The target is a YchJ family protein from Pedobacter chitinilyticus. The site in play spans helices, strands and loops, mixing aromatic and aliphatic side chains with charged ones.

Target sequence: MICSCSSGKPYAQCCEVYHLKEALPQSAELLMRSRYSAYALHLIDYLWDTTHPAKRQLYNKVDMAQWARANHWLKLEIVSAKKHVVEFKAYYQKGLQQYVHHERSQFKKEKEQWYYFSGDHFH

Starting nanobody: QVQLVESVGGLVQPGDSLRLSCAASGPNFDDYNFAWFRQVPGKEREFVSHIRKYGRTAYADSVEGRFTISRDSAKRTVYLQMNTLAPEDTAAYYCAADRSDAPWYFESGVYDSWGQGTLVTVSS

Predicted structure:
């Protein structure tokens, strides 16, 4: 099974090791790819656990699950990736319409673990 | 697209209460999620509160326990009850609406429909 993060690698050799908590993503980009794949696979606990603790309480797992399941996830395009900032386009389909979620996301590293912190959404 | 109009805000004293309303015109009120944001000049808009179309609410830590968001389908109106107001609550308050159900309800960029804003001033 090819990884849904659009890396072109098999899932077992890409995001699965992070989803199984056998390894930690070593960059903001790897974390972003693993979070995209988690949305596509409905791995809500992974999304929760990789959200920065200071921001985590703003989210609701039911809402995250609903959104993940309501959309068919098509493709991830990394526009740019810097140490703490990843800009990406997530392509998805809801019903017969296709959409692009374009975000410039901030990531923070705490005790050797990367977390999603916040994002600027383009529309 | 829904159109949003906030009620007139006000000048109040610390400890006072104030209720804001946001009239939503257009079809399908029940399909929208709504939020309140606030903005102090020179700062970014700050999330205050959110209510889902099915009723679940969320609050910023700074207002939880003091503010209550609600919605009334019959009146097509969203409310923000603000109790125990303090000078740090002084801001322009904005009503916002969204249909995407995105989990980032606390991010202003999620919302594509906005009211004009209304000023609430709490004296120091």
């Amino acid at each position: 099974m090819i990884c849904s993060c659009s890396s072109g690698k098999p899932y077992a050799q890409c995001c699965e090791v992070y989803h199984l908590k056998e390894a930690l993503p070593q960059s903001a980009e790897l974390l972003m790819r693993s979070r995209y794949s988690a949305y596509a696979l409905h791995l809500i606990d992974y999304l929760w656990d990789t959200t920065h603790p200071a921001k985590r309480q703003l989210y609701n797992k039911v809402d995250m699950a609903q959104w993940a399941r309501a959309n068919h996830w098509l493709k991830l395009e990394i526009v740019s990736a810097k140490k703490h900032v990843v800009e990406f386009k997530a392509y998805y389909q809801k019903g017969l319409q296709q959409y692009v979620h374009h975000e410039r996301s901030q990531f923070k590293k705490e005790k050797e673990q990367w977390y999603y912190f916040s994002g600027d959404h383009f529309h | 697209q829904v159109q949003l109009v906030e009620s007139v805000g006000g000048l109040v004293q610390p400890g006072d209460s104030l209720r804001l309303s946001c009239a939503a015109s257009g079809p399908n009120f029940d399909d929208y999620n709504f939020a309140w944001f606030r903005q102090v000049p020179g700062k970014e808009r700050e999330f205050v509160s959110h209510i889902r179309k099915y009723g679940r609410t969320a609050y910023a830590d700074s207002v939880e326990g003091r503010f209550t968001i609600s919605r009334d389908s019959a009146k097509r109106t969203v409310y923000l009850q603000m109790n125990t107001l303090a000078p740090e609550d002084t801001a322009a308050y904005y009503c916002a609406a969204d249909r995407s159900d995105a989990p980032w309800y606390f991010e202003s960029g999620v919302y594509d429909s906005w009211g004009q804003g209304t000023l609430v001033t709490v004296s120091s």

Numbering is sequential along each chain. The nanobody's CDR2 arginines pair with target Asp63, while CDR3 lies against target Leu58, Tyr59, Met64, Trp67 and His121. All structures and binding effects here are computed from modelled interfaces, not measured.

Problem: Binder Tyr54 hydrogen-bonds to target Asp63 and Gln66, and binder Ala102 grazes target Trp67. Which way does predicted binding move with Y54I and A102N?

Solution: Upward, and this becomes the working design. Ile54 has no steady contact, and Asn102 brushes target Trp67 and His101. Binder Trp104 gains packing against target Tyr39, and binder Val110 against target His121. CDR3 may be settling better, though neither edit can be credited alone.

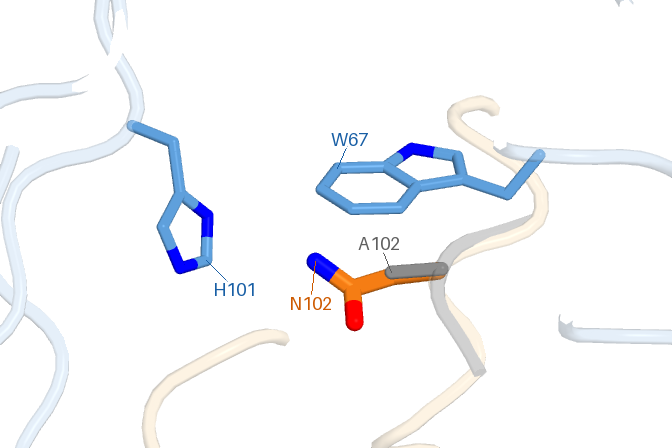
A102N beside target Trp67 and His101, with the old side chain gray, the new one orange and target residues blue. The close-ups each come from a single predicted structure, whose polar contacts are dashed; the text follows the consensus of the predictions, so the two can differ.

Problem: Binder Arg56 meets target Asn60 and forms a salt bridge with Asp63. Binder Asp101 skims target Asp63, Trp67 and Lys94, while binder Pro103 rests on target Met64 and Trp67. Would R56N, D101Y and P103Y be expected to raise or lower binding?

Solution: Lower it sharply, with no reliable bound arrangement emerging. Losing a salt bridge and replacing a compact, rigid proline could both contribute.

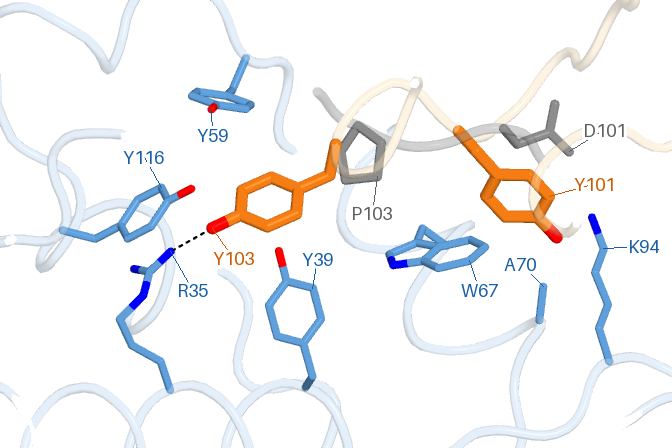
P103Y and D101Y with target residues including Tyr39, Tyr59, Trp67 and Lys94.

Problem: Binder Tyr105 packs against target Leu58 and hydrogen-bonds to its backbone, and binder Phe106 covers target Leu58 and Tyr59. What is the net effect of Y105N and F106V?

Solution: A large net loss in predicted binding. The nanobody finds no convincing placement, plausibly because two smaller side chains cover this greasy patch poorly.

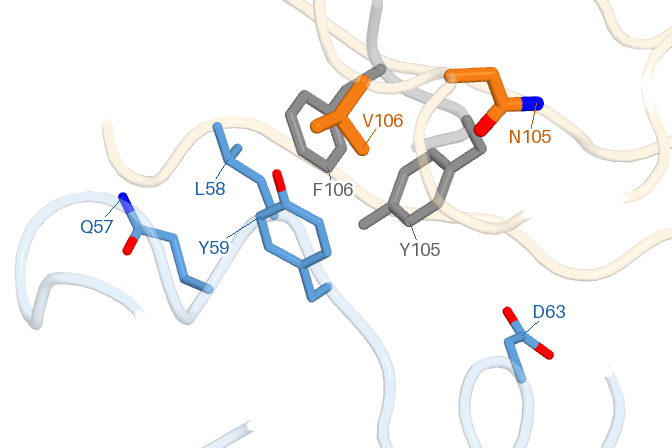
Y105N and F106V with target Gln57, Leu58, Tyr59 and Asp63.

Problem: Binder Asp98, in CDR3, makes no lasting target contact. Is D98T at least as good as the working design?

Solution: No, it is predicted to fall far short, and its placement is uncertain. Contacts do not explain this; the aspartate may help shape the loop.

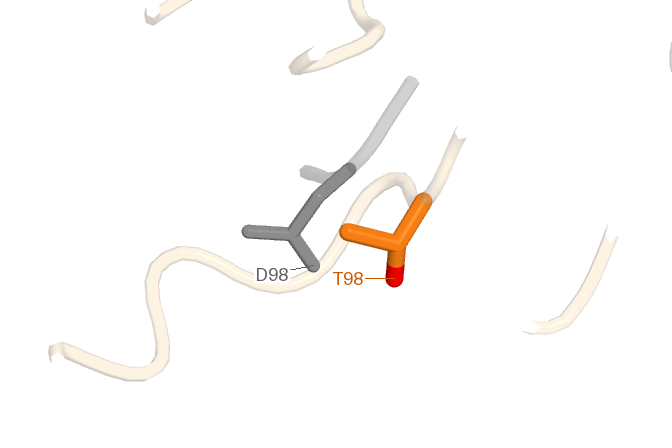
D98T, with no target residue close enough to draw.

Problem: Binder Asp101 lightly touches target Asp63, Trp67 and Lys94, and binder Pro103 sits against target Met64 and Trp67. Is modelled binding lower or higher after D101R and P103M?

Solution: Much lower, with no dependable complex. Both designs that replace this pair fare badly, perhaps because proline braces the loop, but the two positions' effects cannot be separated.

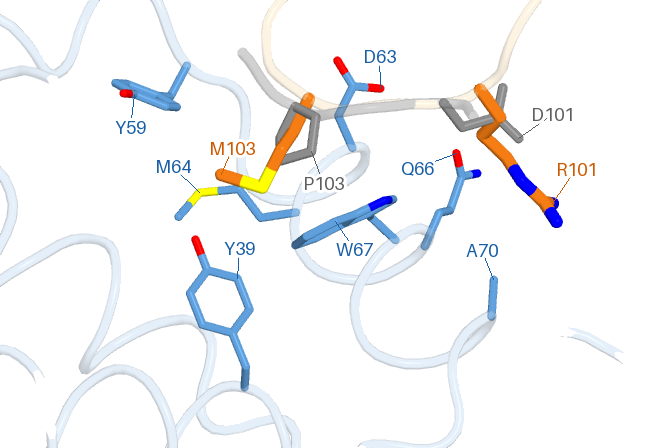
P103M and D101R with target residues including Asp63, Met64 and Trp67.

Problem: Binder Asn102 brushes target Trp67 and His101. Is N102S better, worse or the same for predicted binding?

Solution: Better, so Ser102 enters the working design. It only grazes target Trp67, and the contacts offer no clear reason for the gain.

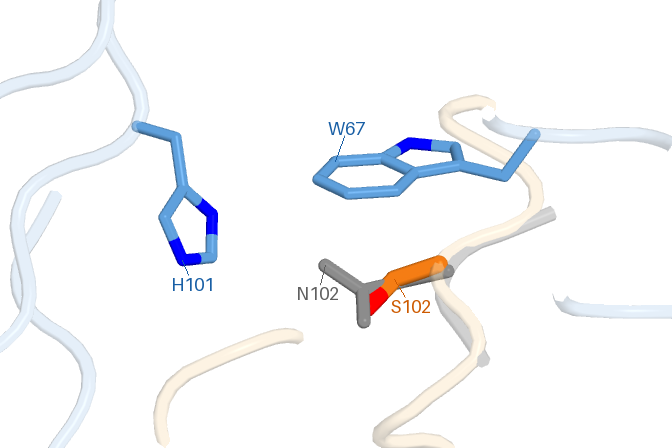
N102S beside target Trp67 and His101.

Problem: Binder Phe106 lies on target Leu58 and Tyr59, and binder Val110 on target His121. In which direction do F106D and V110I move expected binding?

Solution: Steeply downward, leaving no trustworthy fit. In this version of the loop, trading a ring for a charge may sacrifice packing without compensation.

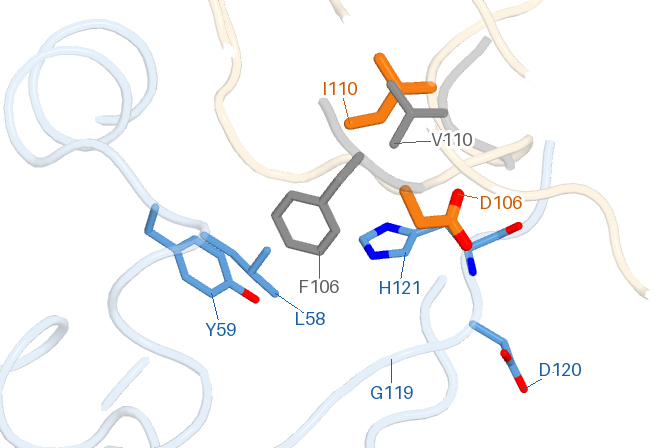
F106D and V110I overlaid on the earlier pose, near target Leu58, Tyr59 and His121.

Problem: Binder Trp104 nestles among target Tyr39, Tyr59, Trp67, His101 and His121, hydrogen-bonding to Tyr59 and Tyr116. Binder Glu107 leans on target His121, while binder Asp98 has no steady partner. Should D98T, W104S and E107M raise or lower binding?

Solution: The prediction is far lower. Thr98 still lacks a partner, Ser104 keeps only the bond to target Tyr59, and Met107 meets target Tyr116, Ser118 and Gly119. Losing the broad indole ring probably hurts, although D98T is already damaging alone.

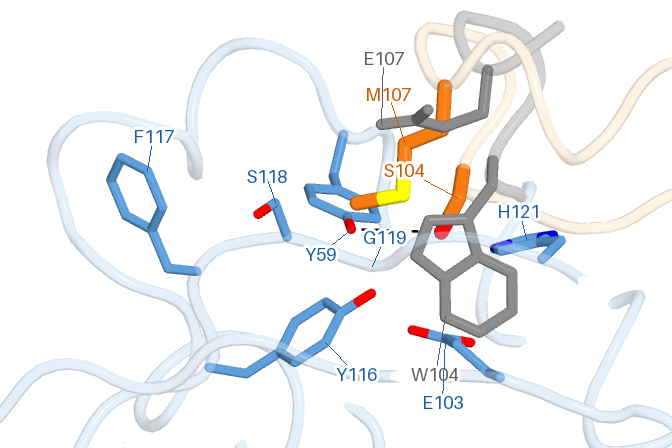
W104S and E107M with target residues including Tyr59, Tyr116, Ser118 and Gly119.

Problem: Binder Tyr105 holds target Leu58 through packing and a hydrogen bond to its backbone. What is the net effect of Y105V?

Solution: A large predicted loss, with no well-defined complex. Valine is hydrophobic but short and lacks a hydroxyl, so it probably cannot reproduce tyrosine's contacts.

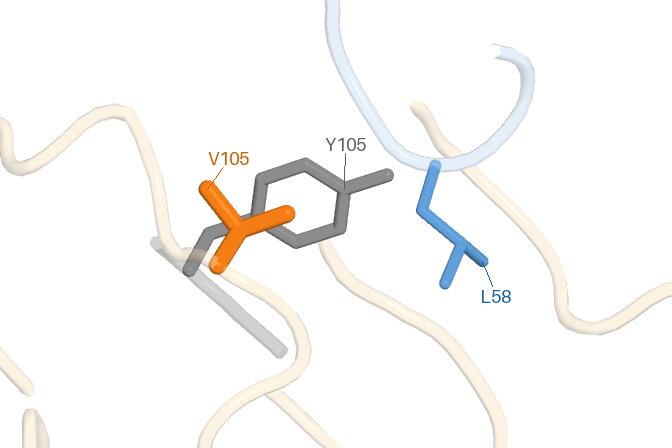
Y105V beside target Leu58.

Problem: Binder Ser100 skims target Trp67 and Lys94, binder Glu107 contacts target His121, and binder Tyr111 makes a backbone hydrogen bond to target His123. Does a design with S100N, E107R and Y111Q at least match the working design?

Solution: No, computed binding falls far short, and no clear placement emerges. The charge reversal at 107 is one possible cause among the three edits.

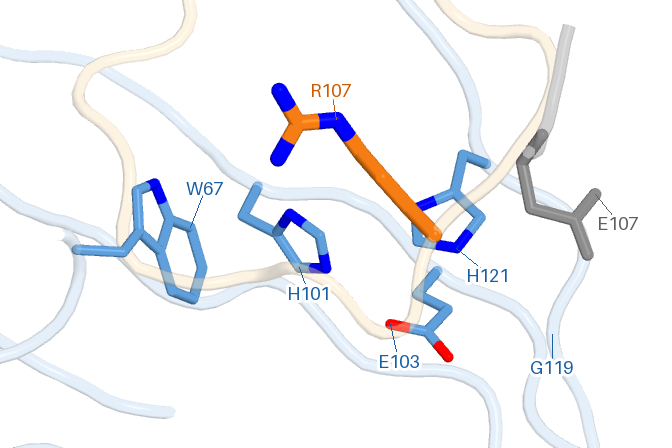
E107R overlaid on the earlier pose, near target Glu103, Gly119 and His121.

Problem: Binder Phe106 still covers target Leu58 and Tyr59. Is predicted binding lower or higher after F106D alone?

Solution: Much lower, without a credible bound position. This edit is enough to undermine the present working design, possibly by putting a poorly satisfied charge against a hydrophobic surface.

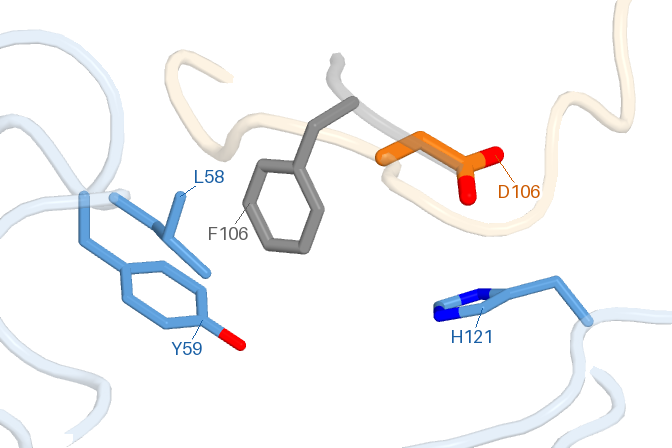
F106D overlaid on the earlier pose, with target Leu58, Tyr59 and His121.

Problem: Binder Tyr105 packs and hydrogen-bonds with target Leu58, while binder Asp112 just reaches target His123. Is the Y105N, D112Y design better, worse or the same?

Solution: Worse, by prediction. Asn105 only grazes target Leu58, Tyr112 has no steady contact, and binder Tyr111 loses its bond to target His123. New packing of binder Phe47 on target Leu58, and binder Trp104 on target Tyr116, apparently cannot compensate.

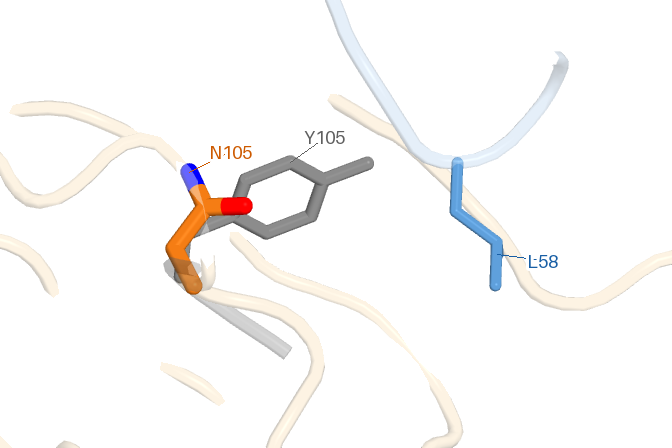
Y105N beside target Leu58.

Problem: Binder Ser102 grazes target Trp67, binder Phe106 covers target Leu58 and Tyr59, and binder Val110 meets target His121. Which way does predicted binding go with S102N, F106D and V110I?

Solution: Upward, and all three edits join the working design. Asp106 retains the packing, hydrogen-bonds to target Tyr59 and forms a salt bridge with target Lys55. Asn102 rests on target Trp67, Ile110 on target His121, and binder Phe47 on target Leu58. Binder Trp104 trades its bond to target Tyr59 for one to Tyr39, and its packing on target Trp67 and His101 for Met64.

Only Asn102 distinguishes this from the earlier F106D, V110I design. It may seat the loop so that the aspartate can reach polar partners.

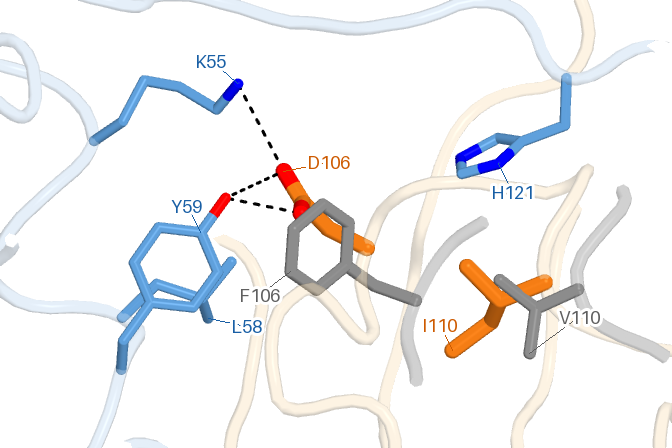
F106D and V110I with target Lys55, Leu58, Tyr59 and His121.

Problem: The binder's own Tyr59, in CDR2, brushes target Leu58, and binder Gly109 skims target His121 and His123. Would Y59D and G109L be expected to raise or lower binding?

Solution: Lower it greatly, leaving the fit unresolved. Leucine may crowd a spot suited to glycine, or the new charge may be unwelcome beside target Leu58.

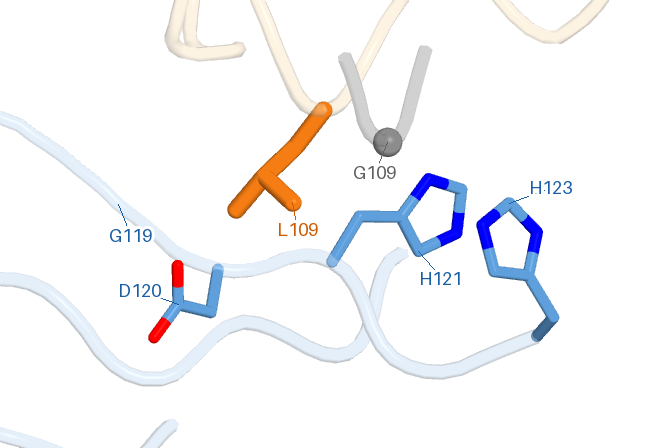
G109L with target Gly119, Asp120, His121 and His123.

Problem: Binder Asp101 grazes target Trp67, and binder Asp106 engages target Lys55, Leu58 and Tyr59. Binder Glu107, though near the like-charged target Glu103, now hydrogen-bonds to target Tyr116, His121 and the Gly119 backbone. What is the net effect of D101L, D106R and E107T?

Solution: A heavy loss in modelled binding, with no reliable complex. Arginine likely repels target Lys55, and threonine may be too short for glutamate's bonds, though no edit is tested alone.

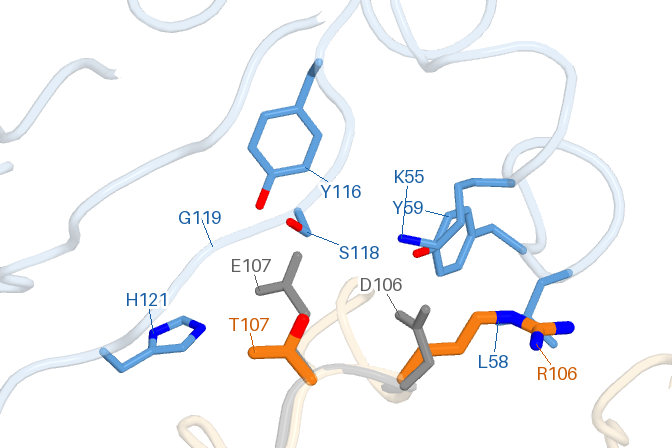
E107T and D106R overlaid on the earlier pose, near target Lys55, Tyr59, Tyr116 and His121.

The best design carries Y54I, A102N, F106D and V110I. It is predicted to bind far better than the start, with moderate confidence in its interface.

Final sequence: QVQLVESVGGLVQPGDSLRLSCAASGPNFDDYNFAWFRQVPGKEREFVSHIRKIGRTAYADSVEGRFTISRDSAKRTVYLQMNTLAPEDTAAYYCAADRSDNPWYDESGIYDSWGQGTLVTVSS

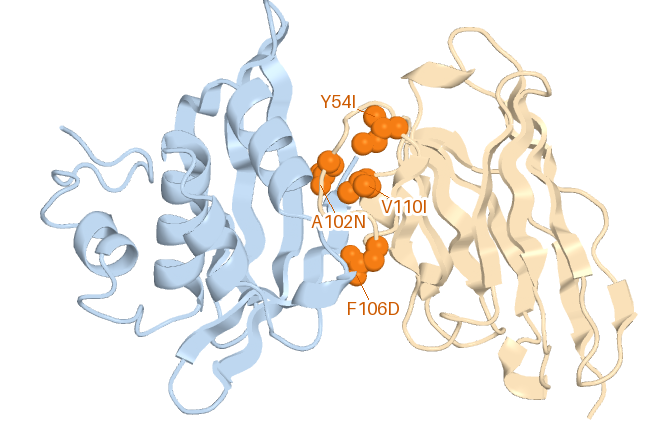
The final complex, with the target pale blue, the binder pale orange and side chains that differ from the start as orange spheres.

The predictions favor an interface carried by CDR3: compact Pro103 against target Met64 and Trp67, a broad Trp104 ring against target Tyr39 and Tyr59, Tyr105 on target Leu58, and an aliphatic residue at 110 on target His121. Around that core, they favor binder Arg52 and Arg56 pairing with target Asp63, and binder Glu107 reaching its hydrogen-bond partners.

Binder positions 102 and 106 are best chosen together. Serine is preferred alongside Phe106, whereas Asp106 succeeds only in the design that also has Asn102 and Ile110. The predictions argue against shrinking binder Trp104 or Tyr105, reversing the loop's negative charges, enlarging Gly109 or replacing Asp98, although among these only the edits at 98 and 105 are tested alone.